# Changing a nanobody against a DUF3168 protein

The starting design is a nanobody (VHH) that sits across strands and neighbouring loops of a DUF3168 domain-containing protein from Plesiomonas shigelloides.

Target sequence: MLDIHLKNDAERLTGLPVYPLQRPDDVNECIVYQVVSDFKPDTGLAGVSLITQRYQFKIISPSRVKTIETEKILLQAWEGLAHDKIDGYPVQFIARGGFTEDFDSQDAVWCRSRDFIVTHNEV

Starting design: EVQLVESGGGLVQPGGSLRLSCAASGFTLSSYIFSWVRQAPGKGLEWVSYISVEGDYTNYADSVKGRFTISRDNSKNTLYLQMNSLRAEDTASYYCARIDTGKPPTIVWGQGTLVTVSS

Its CDR2 meets target E79 and G80, its CDR3 lies over target F39, R54, F93 and I117, and framework residues extend the interface. Target residues are always marked as such, and numbering runs sequentially along each chain. All structures and binding effects here are computed predictions, not measurements. Each candidate is compared with the baseline, the best design so far.

## Y50R and I107M

What is the expected effect of Y50R with I107M?

Result: Binding is expected to diminish greatly. In the baseline, Y50 in CDR2 hydrogen-bonds to target E79 and the target R96 backbone, while I107 in CDR3 rests against target P41 and F93. The candidate has no reliable pose, leaving the responsible change unknown.

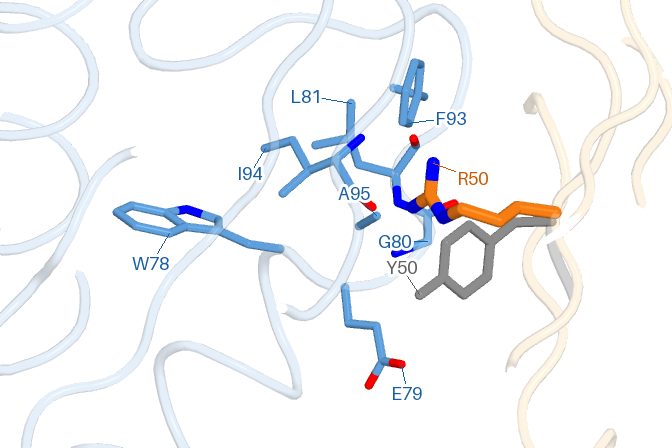
Y50R overlaid on the baseline pose near target E79 and F93, with the old side chain gray, the new orange and the target blue. The close-ups each come from a single predicted structure, whose polar contacts are dashed; the discussion ignores those that don't recur across predictions.

## Y50H, N59W and P105H

What is the net effect of Y50H, N59W and P105H?

Result: A large predicted loss in binding. Besides Y50, this replaces N59, which hydrogen-bonds to the target G80 backbone, and P105, which contacts target T52 and I117. Tryptophan may crowd the target loop, but no dependable structure confirms this.

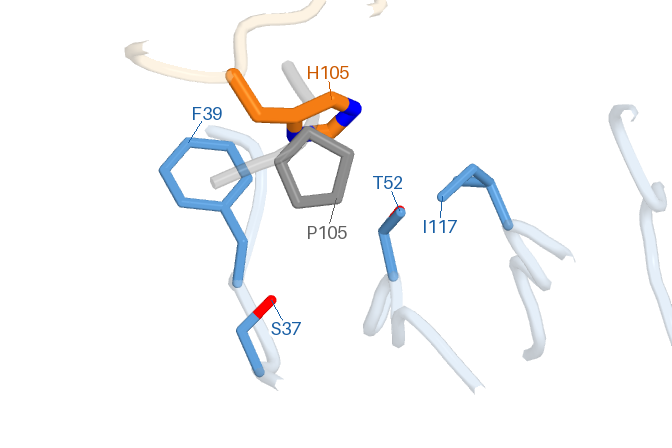
P105H overlaid on the baseline pose near target F39, T52 and I117.

## I33Y, Y50I and G102N

True or false: I33Y, Y50I and G102N are predicted to cost binding.

Result: True, a great deal is predicted to be lost. I33 in CDR1 only grazes target A95 and R96, whereas the G102 backbone hydrogen-bonds to target R54. Isoleucine cannot supply Y50's hydroxyl, a possible cause, although the new pose is uncertain.

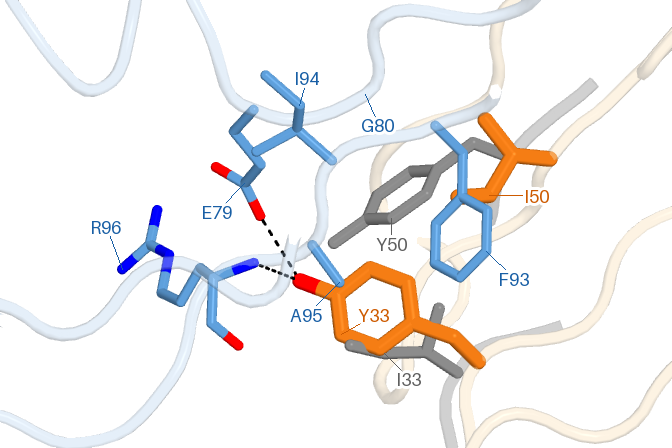
Y50I and I33Y near target E79, A95 and R96.

## Y57F, N59M and I99P

Do Y57F, N59M and I99P make a better binder?

Result: No, a far worse one is predicted. Y57 and N59 hydrogen-bond to the backbone of target E79 and G80, and I99 contacts target F93. The changes remove both polar groups and may bend CDR3, but no trustworthy pose emerges.

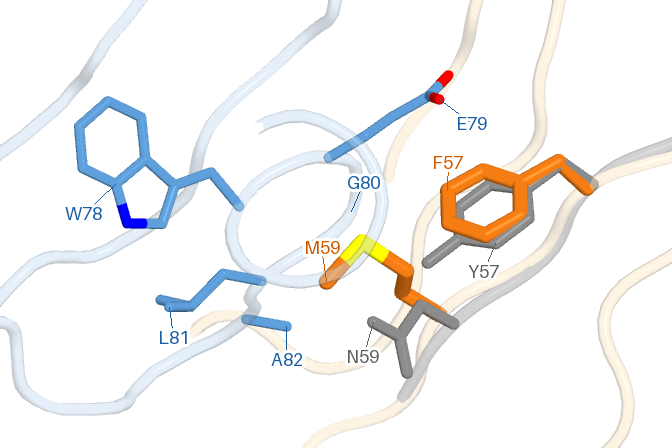
N59M and Y57F overlaid on the baseline pose near target E79 and G80.

## Y57L, T101S and G102T

Would Y57L, T101S and G102T make the nanobody bind differently?

Result: Yes, it is expected to bind much more weakly. Y57 lies against target E79, and the backbones of T101 and G102 hold target R54. Branched threonine might distort a turn that glycine allows, though the new contacts are unresolved.

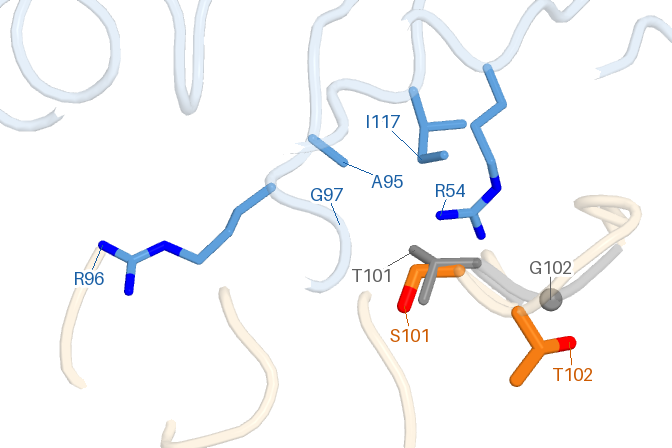
T101S and G102T near target R54 and I117.

## Y50Q and P105Y

Where does Y50Q with P105Y land relative to the baseline?

Result: Far below it in predicted binding. Glutamine removes the aromatic ring lying against target E79, G80 and A95, while tyrosine adds bulk where P105 meets target T52 and I117. The candidate cannot be placed reliably, and the effects cannot be separated.

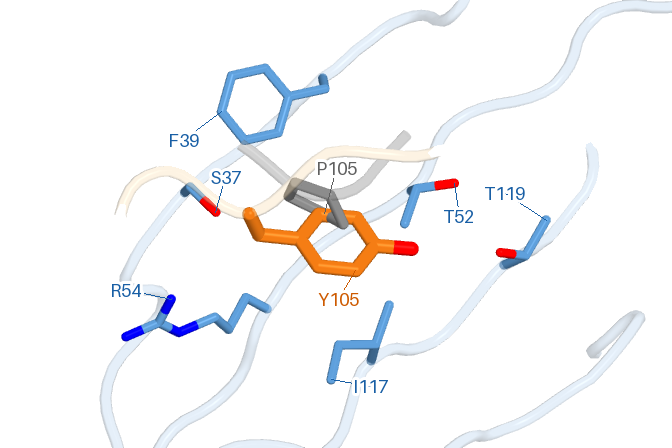
P105Y near target F39, T52 and I117.

## S52K and Y57N

How are S52K and Y57N expected to affect binding?

Result: They are expected to diminish it sharply. S52 only brushes target E79, while Y57 rests on it and bonds to its backbone. Lysine could in principle pair with that glutamate, but no credible pose shows it doing so.

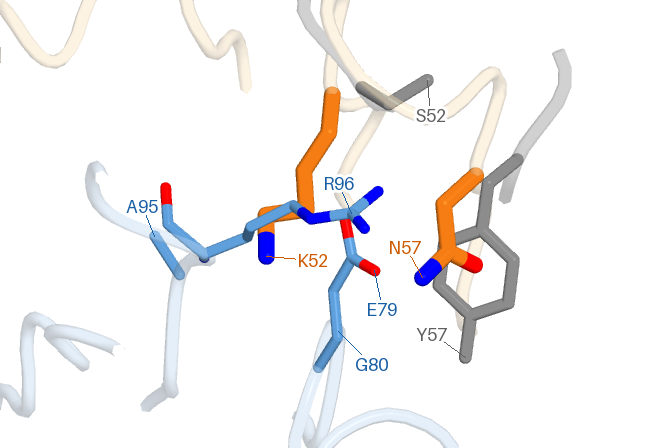
Y57N and S52K overlaid on the baseline pose near target E79 and R96.

## Y50T and S52A

What is the net effect of Y50T with S52A?

Result: A large net loss in modelled binding. Both side chains shrink beside target E79. Threonine is probably too short to reproduce Y50's hydrogen bonds, although the pose is unsettled and S52A may contribute.

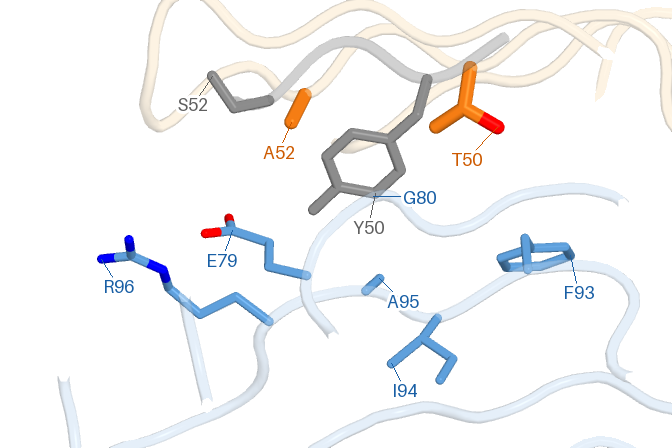
Y50T and S52A near target E79, G80 and R96.

## Y57F

True or false: Y57F alone is predicted to cost binding.

Result: False; predicted binding is about the same. Phenylalanine loses the hydrogen bond to the target E79 backbone but keeps its ring against that residue, suggesting that the hydroxyl is dispensable. The starting design remains the baseline.

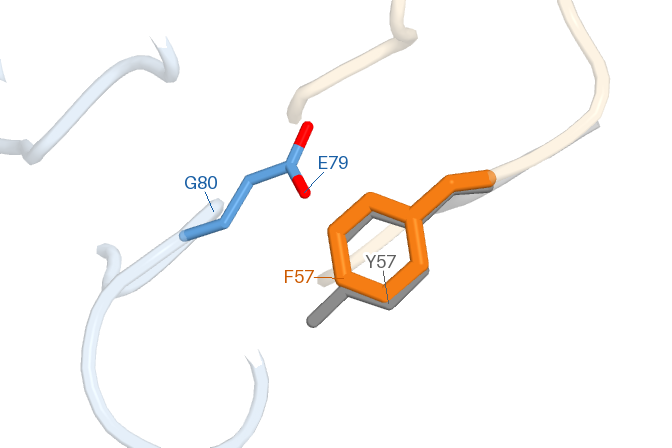
Y57F near target E79 and G80.

## Y57F, K103W and T106S

Do Y57F, K103W and T106S make a better binder?

Result: Yes, they are predicted to. Where K103 touches target R54, W103 covers both target R54 and V36. S106 largely withdraws from target F39, and P105 gains that contact while leaving target T52. F57 stays against target E79.

Tryptophan's broad ring plausibly suits the valine and the flat face of arginine, but its effect is not isolated. All three changes enter the baseline.

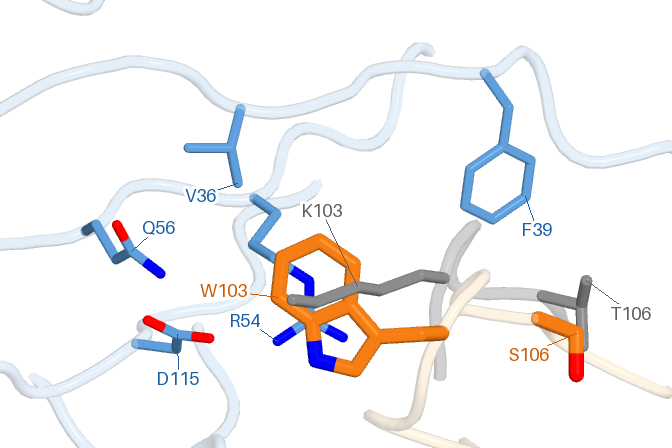
K103W and T106S near target V36, F39 and R54.

## P105Y

Would P105Y make this baseline bind differently?

Result: Yes, it is predicted to bind more strongly. P105 contacts target F39, whereas Y105 spans target F39, T52 and I117, so the larger ring probably covers these strands better. Elsewhere, S35 and Y50 meet target F93 as I107 leaves it, and W47's backbone hydrogen bond moves from target Q92 to target H83.

P105Y is carried forward. Its earlier poor showing therefore points toward Y50Q, although the baseline differs.

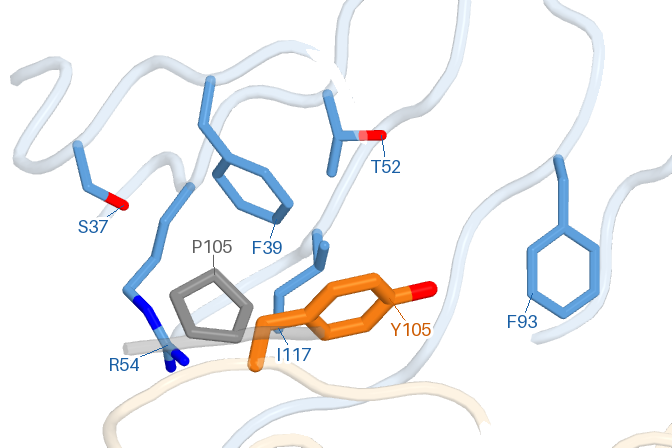
P105Y near target F39, T52, R54 and I117.

## I33Q, V53E and G102E

Where do I33Q, V53E and G102E place the design relative to the baseline?

Result: Far below it, by prediction. Q33 gains a hydrogen bond to the target R96 backbone, while E53, like V53, finds no steady partner. E102 loses glycine's backbone bond to target R54 and only skims target G98, which may unsettle CDR3. Framework contacts from S35, Q39 and W47 also disappear.

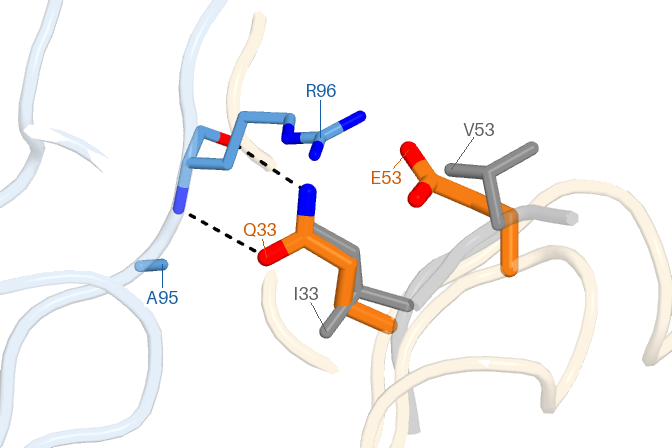
I33Q and V53E near target A95 and R96.

## S52N, V53E and G102E

What effect is expected from S52N, V53E and G102E?

Result: Binding is expected to fall steeply. N52 makes only glancing contact with target E79 and R96. E53 forms a salt bridge with target R96 and Y105 gains a hydrogen bond to target R54, but E102 has no steady contact. The gains apparently cannot offset losing the G102 backbone bond and the same framework contacts.

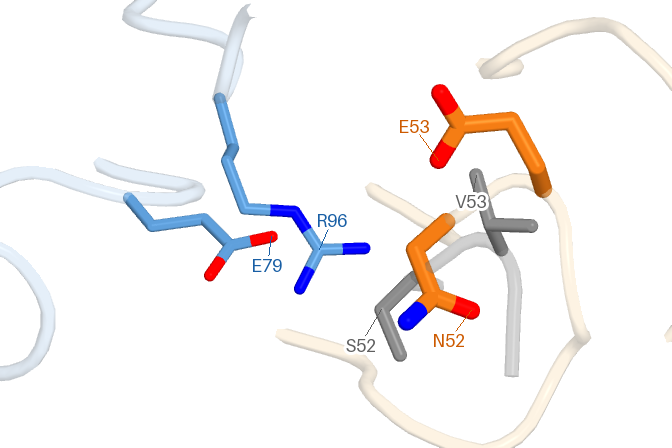
S52N and V53E near target E79 and R96.

## Y50Q, N59S and T101L

What is the net effect of Y50Q, N59S and T101L?

Result: A heavy predicted loss in binding. Y50 and N59 hold the target loop at E79 and G80, while T101 hydrogen-bonds to target R54 and R96. Disturbing both regions may be too much, but there is no reliable pose to inspect.

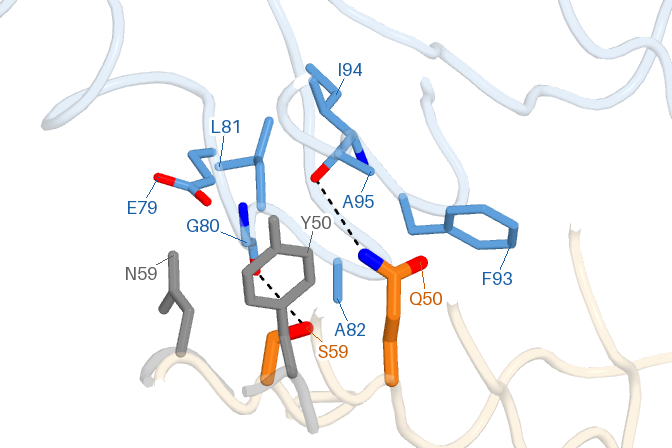
Y50Q and N59S near target E79, G80 and F93.

## I33Q and V53E

True or false: I33Q with V53E is predicted to cost binding.

Result: False; predicted binding improves. Two hydrophobic residues with little or no contact become polar partners for target R96: Q33 hydrogen-bonds to its backbone and E53 pairs with its positive charge. W47 also gains contact with target A82. Both changes join the baseline.

This candidate differs from I33Q, V53E and G102E only in keeping glycine, which ties that large loss to G102E. The S35, Q39 and W47 contacts lost there vanish here too, so they seem less important.

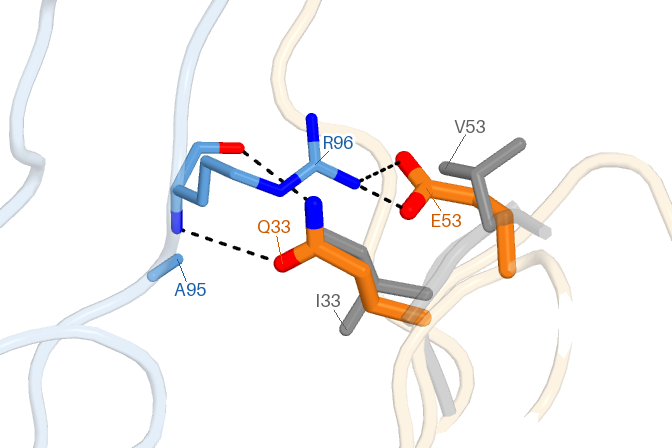
I33Q and V53E beside target A95 and R96.

## S31D

Does S31D make a better binder?

Result: No, it is predicted to be about the same. Neither serine nor aspartate at this CDR1 position steadily touches the target, so the added charge appears to have no partner. The baseline keeps S31.

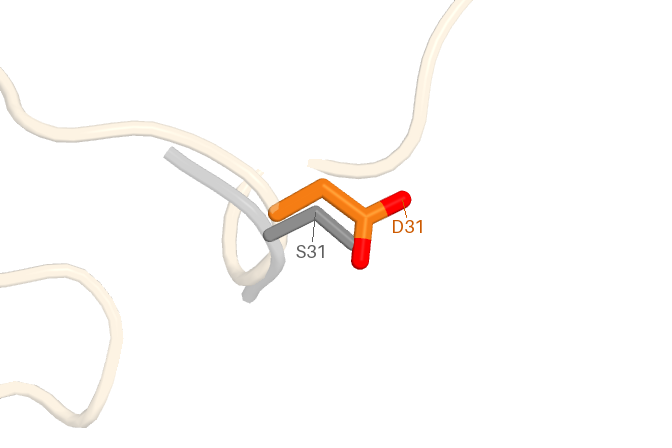
S31D, with no target residue close enough to draw.

## E53I, W103P and Y105P

Would E53I, W103P and Y105P alter binding?

Result: Yes, it is predicted to be far weaker. I53 loses the salt bridge to target R96, P103 leaves target V36 and scarcely reaches target R54, and P105 gives up target T52. G102 also loses its backbone bond to target R54, perhaps because the prolines reshape CDR3. No single change can be blamed.

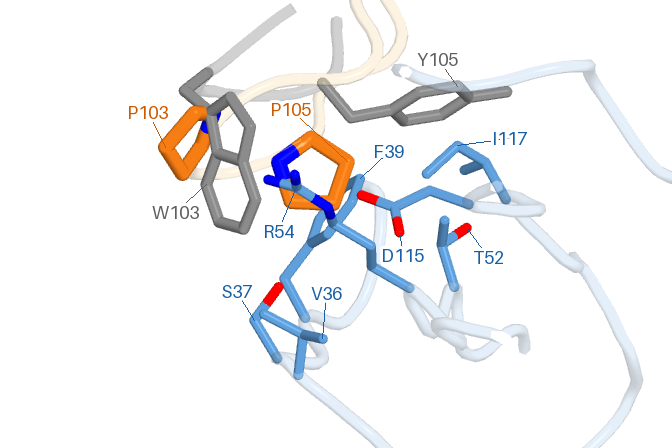
Y105P and W103P near target V36, F39, T52 and R54.

## Y50H

Where does Y50H land relative to the baseline?

Result: Far below it in computed binding. Histidine still touches target G80 and F93 but loses both the hydrogen bond and the packing with target E79. The E53 salt bridge to target R96 also disappears. Tyrosine's reach and hydroxyl seem important, consistent with every other candidate that replaces it.

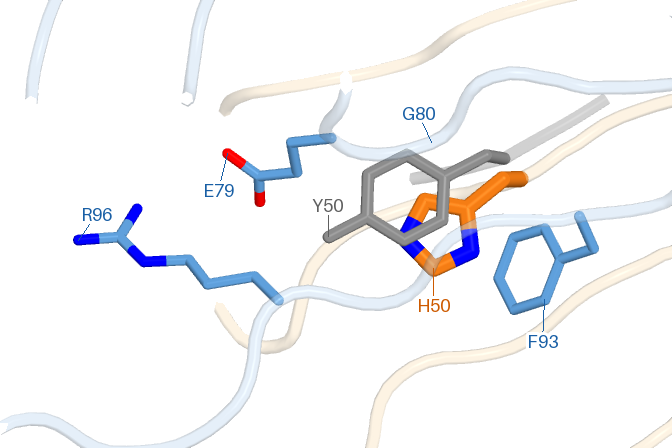
Y50H near target E79, G80, F93 and R96.

## The final design

The best design carries I33Q, V53E, Y57F, K103W, P105Y and T106S. It is predicted to bind far better than the start, with a confidently modelled interface.

Final sequence: EVQLVESGGGLVQPGGSLRLSCAASGFTLSSYQFSWVRQAPGKGLEWVSYISEEGDFTNYADSVKGRFTISRDNSKNTLYLQMNSLRAEDTASYYCARIDTGWPYSIVWGQGTLVTVSS

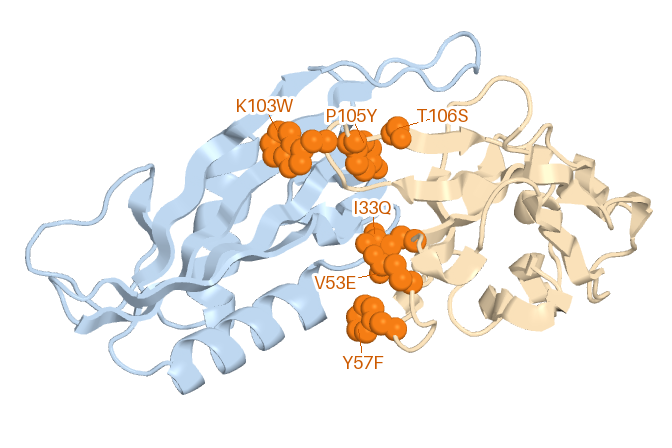
The final complex, with the target pale blue, the binder pale orange and the changed side chains as orange spheres.

## What this target wants

The predictions favor tyrosine at 50, reaching target E79, and glycine at 102, whose backbone joins that of T101 in holding target R54. Around these, they favor large aromatics on the target strands: W103 over target V36 and R54, and Y105 over target F39, T52 and I117. Target R96 suits a hydrogen-bonding side chain at 33 together with an acid at 53. Position 57 accepts tyrosine or phenylalanine, while framework L45, W47 and W109 supply hydrophobic contacts that no candidate tests.

The predictions argue against replacing Y50, putting glutamate at 102, or stripping the salt bridge and CDR3 aromatics together. Extra charge without a nearby partner, as at 31, brings no expected benefit.